Fitting a nanobody to a GIY-YIG domain-containing protein

The site on this target, a GIY-YIG domain-containing protein, mixes hydrophobic side chains with amides, charged groups and the backbone of a strand. A binder has to cover the greasy parts while compensating any polar group that it cuts off from water. All structures and binding effects here are model predictions, and experiments might show something different.

The target sequence is: MNWVVYMLKCNDSSIYTGISNNLNRRLVTHVNGNGSKYVRARLPFKLIYTEERLSRSKAIKREIEIKKLDKKNKELLVKSYNKKRSHNEYF

The starting nanobody is: AVQLQASGGGFVQPGGSLRLSCAASGFTVSDYSMGWFRQAPGKEREFVSAIERGGGDTYYADSVKGRFTISRDNSKNTVYLQMNSLRAEDTATYYCAASKDLHAVAHNFMDYWGQGTQVTVSS

Backbone model:
Amino acid sequence: MNWVVYMLKCNDSSIYTGISNNLNRRLVTHVNGNGSKYVRARLPFKLIYTEERLSRSKAIKREIEIKKLDKKNKELLVKSYNKKRSHNEYF
Amino acid sequence: AVQLQASGGGFVQPGGSLRLSCAASGFTVSDYSMGWFRQAPGKEREFVSAIERGGGDTYYADSVKGRFTISRDNSKNTVYLQMNSLRAEDTATYYCAASKDLHAVAHNFMDYWGQGTQVTVSS
């Protein structure tokens, strides 16, 4: 089962980064206000980024790397991700 | 062409039940994650329920858990939302949606949307 590093854009335009091995379940937890205190205080959110990793430890390392990025560089990751998603919709 | 046709809305008294249907054409429903979302006037569209592609795991917003049931009938290429114990706060336009991804809870990941069906719960 793959781990996923994900980013949410919160209602104040801030970006929350997390990891999960079942993103749908984690997103429901956030929507219900049972996720992190940060996200709960800033509902609603949009899912803006996902990145798969083969293990929990690799996902944690990537999460740390992403959290060190300033907002501009996080937005560049999102822009590249959206370009890849749009291209792959025709397969 | 892909189409989603939502139906089954109506007026109902508090405590009543409705069953919404979302008939799909142009794709097989079990190949897509299917979701129900709702929108009340002046509010943003919110997640209600979802069923994952393939294995069919289901998810619910806390506000509807235990009262609403999502199901999928592959022989009719249709997804249902059984809504029991309806409350005034369930009043909204209900939309069904489909996503190629597993990410069925985030409305911005939905690739296709049906037209809404109105549910009004009032005494």

Numbering runs sequentially along each chain and follows no antibody scheme. The binder's CDR3 loop supplies much of the starting interface, with H103, A106 and F109 gathered around target strand residue L47, and V105 against target helix residues N24, L27 and V28. CDR2 and the framework add contacts on that helix and nearby loops.

Against the target, the D101S variant is predicted to perform better than the starting design. The aspartate, in CDR3, forms a salt bridge with target R85, whereas serine has no steady partner, and binder H103 also loses touch with target L23. These losses do not explain the gain, though the bridge may not repay the cost of partly dehydrating a carboxylate. D101S is carried forward.

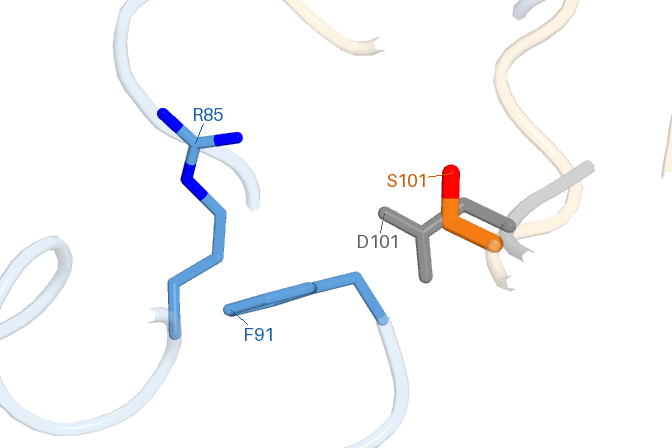
D101S is shown with the old side chain in gray, the new one in orange, and target R85 and F91 in blue. Only one of the repeated predictions is pictured each time, with dashes for its possible hydrogen bonds; the text follows the consensus of the predictions, so the two can differ.

Introduced into CDR2, R53Y gives a predicted affinity that is severely compromised. The arginine has no lasting contact with the target, yet with tyrosine the binder cannot be placed reliably. The contacts offer no explanation, and R53 stays.

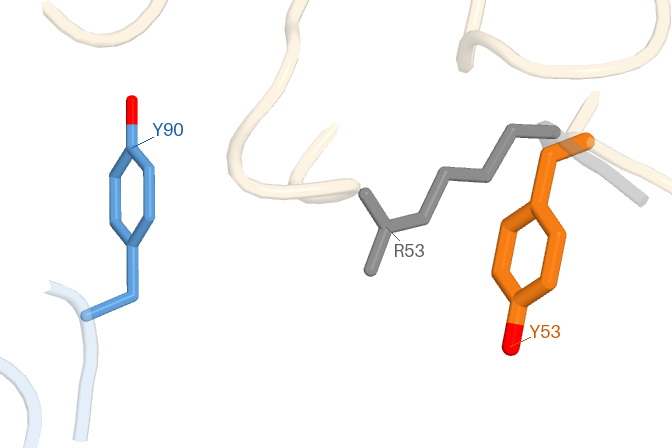
R53Y is shown with target Y90.

With N108D, the modelled binder may well bind the target far less avidly. This CDR3 asparagine rests against target K46 and hydrogen-bonds to the backbone of target L47, while the aspartate variant has no dependable binding geometry. Aspartate is similar in size but charged and unable to donate a side-chain hydrogen bond, which probably makes it a poor partner for that backbone.

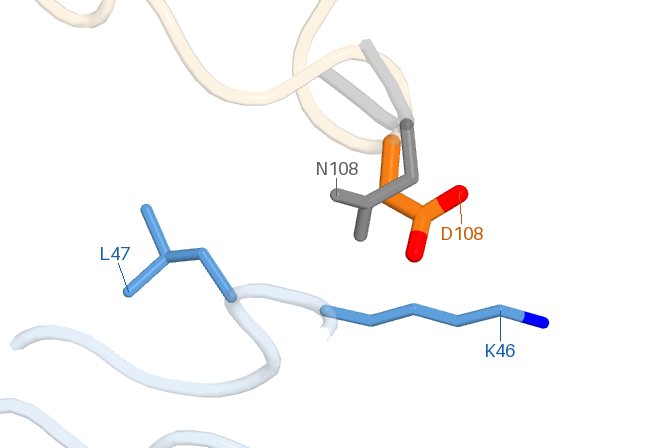
N108D is shown with target K46 and L47.

The N108Q variant is expected to lose affinity for the target. Glutamine keeps the hydrogen bond to the target L47 backbone but leans on L47 in place of K46, and binder H103 regains target L23. The amide seems to suit the site, while the extra methylene may spoil its fit.

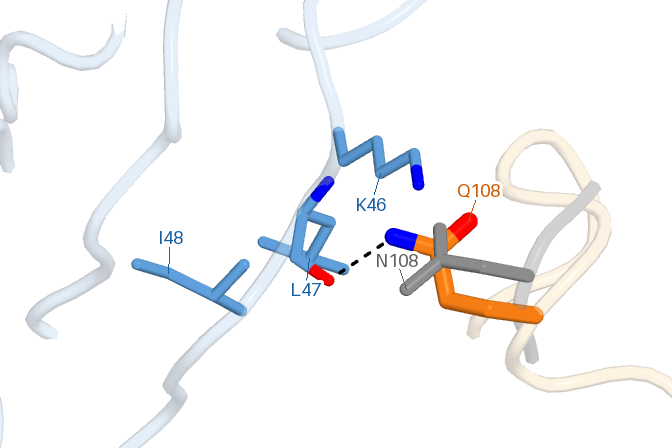
N108Q is shown with target K46, L47 and I48.

The R53S variant, built from the best design so far, is predicted to be much the weaker binder. A small polar residue, like the large aromatic one, leaves no trustworthy complex, so the bulk of tyrosine is unlikely to be the whole problem.

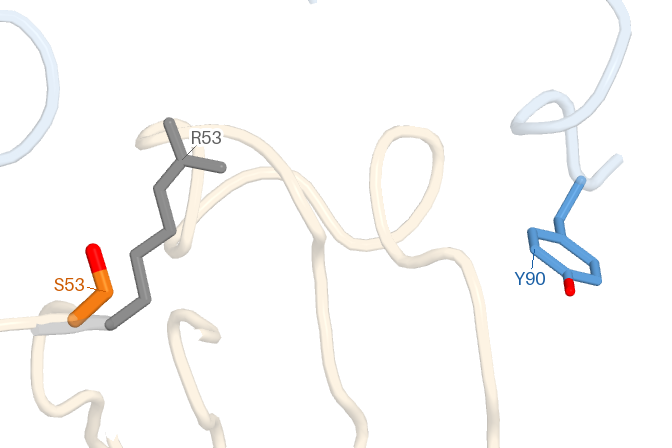
R53S is shown with target Y90.

Against the target, the R53E variant is computed to perform far worse than the best design so far. With the charge reversed, the binder again finds no convincing placement. Arginine may support the binder's loop structure or electrostatics, although the contacts cannot establish either role.

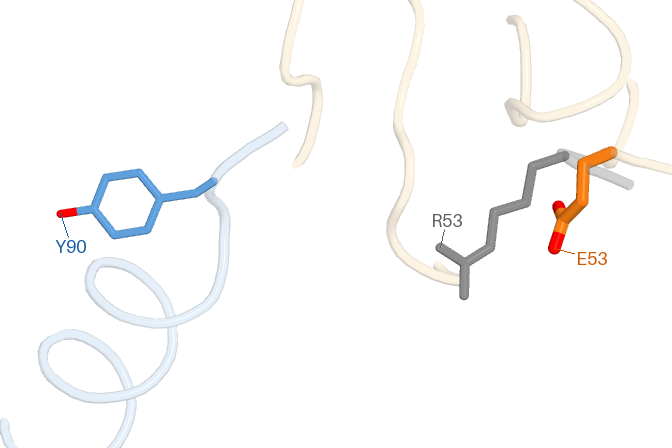
R53E is shown with target Y90.

Introduced into CDR3, H103Y gives an improved predicted affinity. Histidine lies against target L47 and T50, and tyrosine keeps both while reaching target L23. The backbone of binder V105 also gains a hydrogen bond to target N24. The larger ring plausibly fills the space between helix and strand more completely. The best design so far becomes D101S+H103Y.

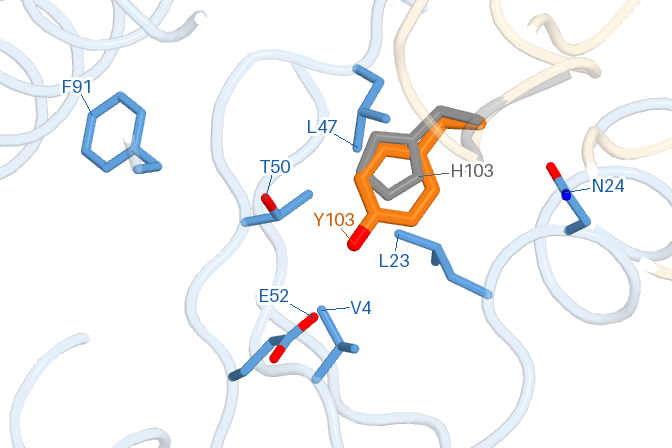
H103Y is shown with target residues including L23, N24, L47 and T50.

With F109L, the modelled binder may well bind much as before. Leucine preserves this CDR3 position's contacts with target L47 and R85 but gives up target Y81, and the bond from binder V105 to target N24 disappears. An aliphatic side chain apparently serves about as well as a ring. With nothing gained, F109 stays.

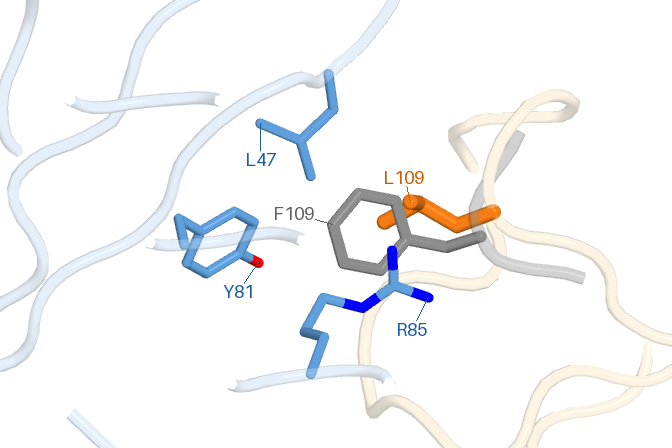
F109L is shown with target L47, Y81 and R85.

The A104S variant is expected to lose affinity. Alanine, in CDR3, hydrogen-bonds through its backbone to target N24, and serine keeps that bond while adding another through its side chain. A hydroxyl must give up water to bond at an interface, and here the exchange may be unfavorable.

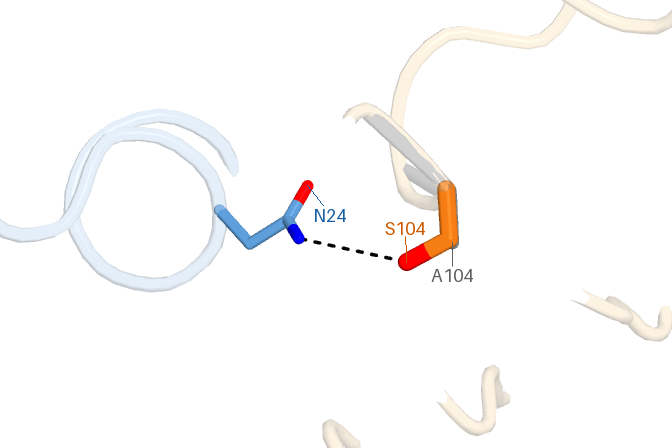
A104S is shown with target N24.

Built from the best design so far, Y103G is predicted to be a far weaker binder. Where tyrosine sits against target L23, L47 and T50, glycine only grazes N24, L27 and L47. Binder F109 picks up target T50, but binder N108 loses target K46, and binder D111 comes near the like-charged target E89. Removing the ring probably leaves a gap and loosens the loop.

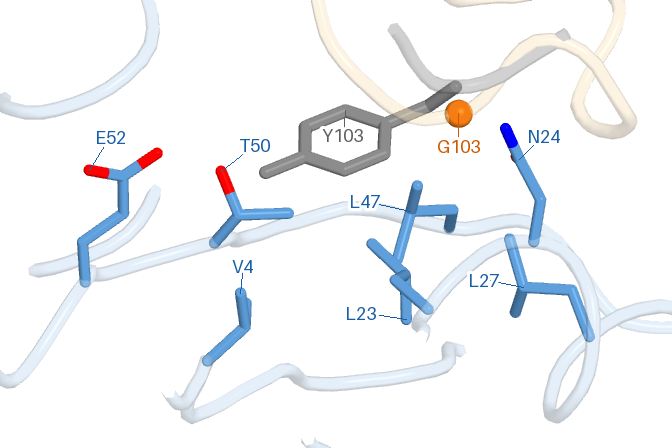
Y103G is shown with target residues including L23, N24, L27, L47 and T50.

Against the target, the Y103R variant is predicted to perform worse than the best design so far. Arginine still reaches target L23, L47 and T50 and adds a salt bridge to target E52, while binder V105 loses its backbone bond to target N24. A flexible, charged chain seems to suit this partly hydrophobic patch less well than a neutral ring.

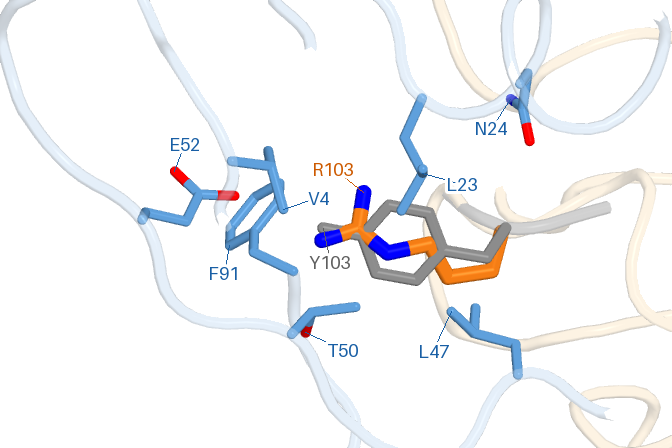
Y103R is shown with target residues including L23, L47, T50 and E52.

Introduced into the binder, N108V sharply reduces the computed affinity. Asparagine's contacts with target K46 and the L47 backbone give way to a complex too uncertain to interpret. Valine branches close to the main chain and has no polar side-chain group, and either feature could be responsible.

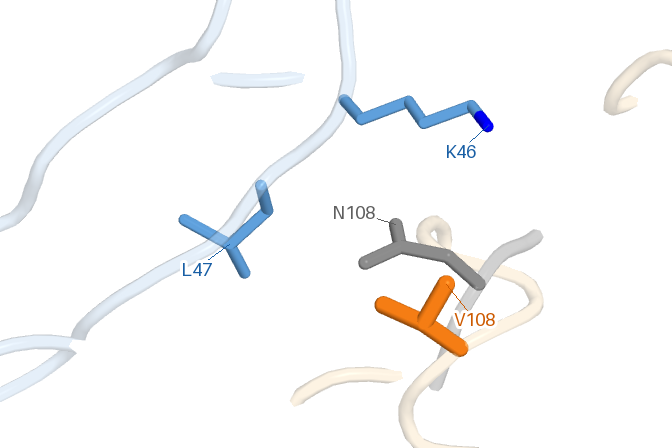
N108V is shown with target K46 and L47.

With K100Y, the modelled binder may well hold the target less avidly. In the best design so far this CDR3 lysine has no persistent partner, whereas tyrosine lies against target F91 and hydrogen-bonds to its backbone. The added contacts do not explain the loss, though F91 ends the target chain and may be costly to hold still.

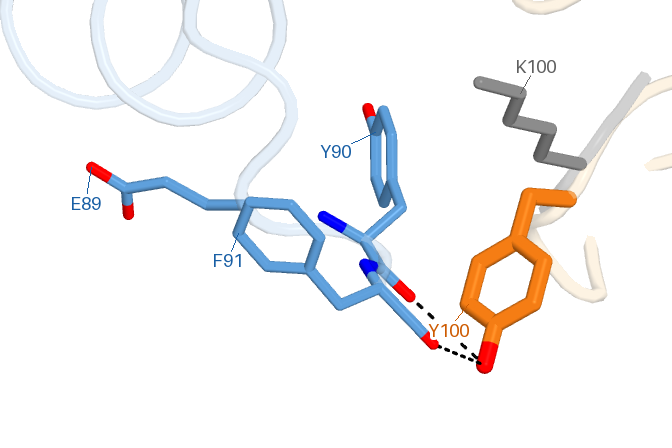
K100Y is shown with target E89, Y90 and F91.

The A104P variant is expected to gain affinity for the target. Proline only brushes target N24, and the backbone hydrogen bonds to N24 from binder positions 104 and 105 both vanish. The benefit may lie in conformation: proline restricts the backbone and could hold CDR3 near its bound shape, which serine would not do. The best design so far is now D101S+H103Y+A104P.

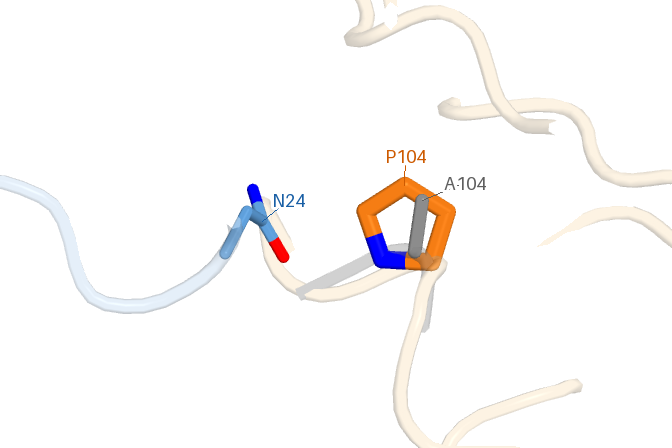
A104P is shown with target N24.

The F109Y variant, built from that design, is predicted to be neither clearly stronger nor weaker. Tyrosine stays against target L47 and R85 and trades packing with target Y81 for a hydrogen bond to it. As with leucine, covering L47 and R85 appears to be enough, and F109 is retained.

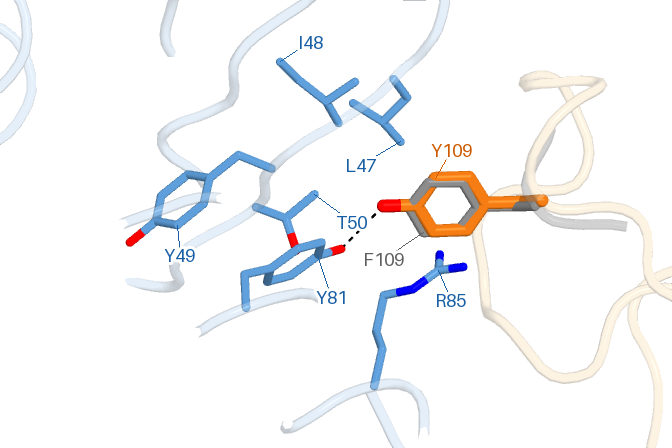
F109Y is shown with target residues including L47, Y81 and R85.

Against the target, the A106I variant is computed to perform worse than the best design so far. This CDR3 alanine touches target L47, while isoleucine also reaches target L27 and F45, and binder R53 now meets target Y90. The branched side chain may crowd a spot where a methyl group already fits.

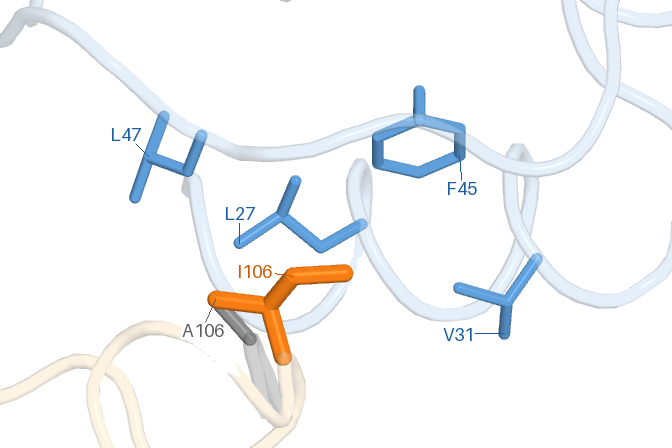
A106I is shown with target L27, V31, F45 and L47.

Introduced into the binder, Y103D gives a predicted affinity that is badly compromised. The ring that spans target L23, L47 and T50 is gone, and no reliable bound arrangement emerges. A short carboxylate would probably fill little of that space and be costly to bury beside leucines.

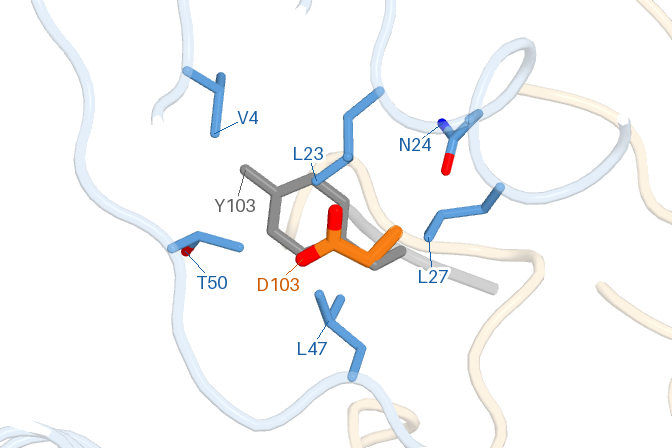
Y103D is shown with target residues including L23, L47 and T50.

With K100R, the modelled binder may well bind about as avidly as before. Lysine now just skims target F91, whereas arginine rests on target E89, and binder L102 gains a backbone-to-backbone hydrogen bond with F91. Keeping the positive charge may be why arginine is tolerated better than tyrosine, but the swap is not carried forward.

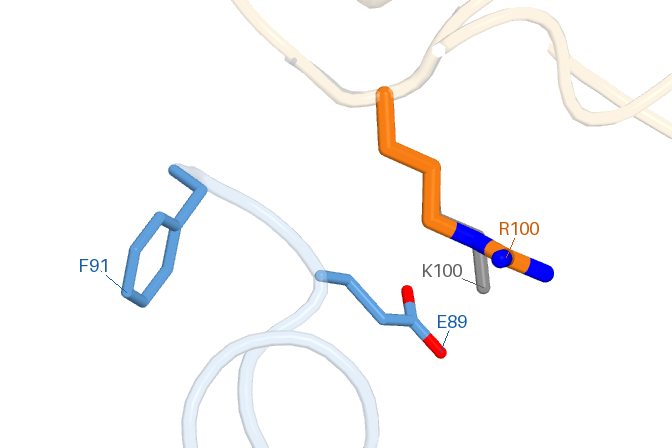
K100R is shown with target E89 and F91.

The N108M variant is expected to lose a great deal of affinity. Methionine maintains contact with target K46, and binder P104 settles against target N24, but the hydrogen bond to the target L47 backbone is lost. Together with the aspartate, glutamine and valine results, this suggests that the position needs a neutral amide with asparagine's reach.

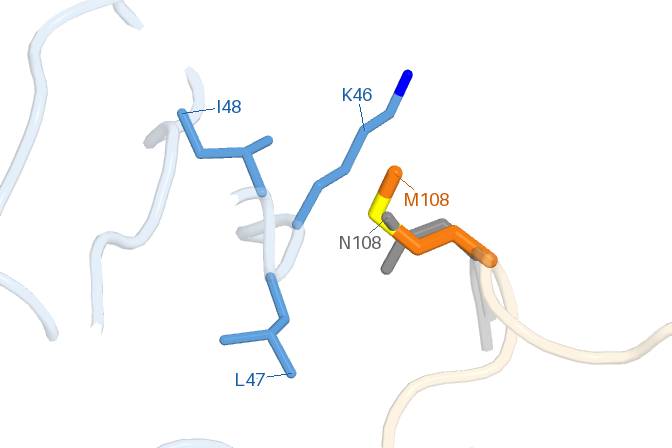
N108M is shown with target K46, L47 and I48.

The best design overall is D101S+H103Y+A104P, which is predicted to bind far better than the start and has a confidently modelled interface. Its sequence is: AVQLQASGGGFVQPGGSLRLSCAASGFTVSDYSMGWFRQAPGKEREFVSAIERGGGDTYYADSVKGRFTISRDNSKNTVYLQMNSLRAEDTATYYCAASKSLYPVAHNFMDYWGQGTQVTVSS

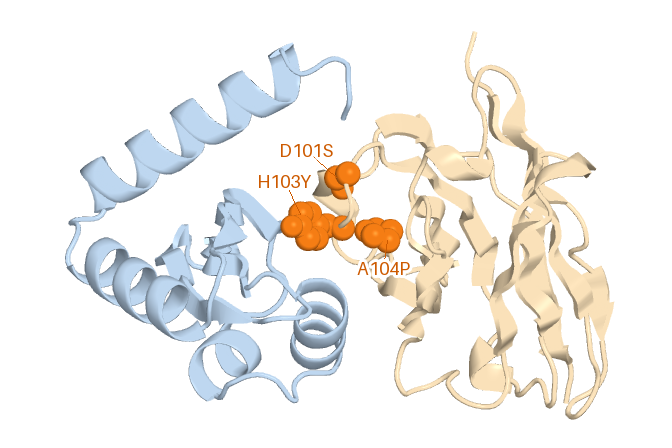
The whole final complex is shown with the target in pale blue, the binder in pale orange, and the side chains of D101S+H103Y+A104P as orange spheres.

The predictions favor a binder whose CDR3 covers both the target strand around L47 and the target helix around N24. They prefer tyrosine at binder position 103 to span target L23, L47 and T50, and asparagine at binder position 108 to bond with the strand's backbone. In the same loop they favor proline at 104, a small alanine at 106 and serine over aspartate at 101, while 109 accepts phenylalanine, leucine or tyrosine and 100 accepts lysine or arginine. Binder E44, F47, E52, Y59, D62, L102 and V105 complete the interface, though their preferences are untested.

The predictions argue against replacing binder R53 or N108, putting glycine or a charged residue at 103, or using serine at 104, isoleucine at 106 or tyrosine at 100. They also caution against valuing contacts for their own sake, since on this target an added hydrogen bond or salt bridge can accompany weaker predicted binding.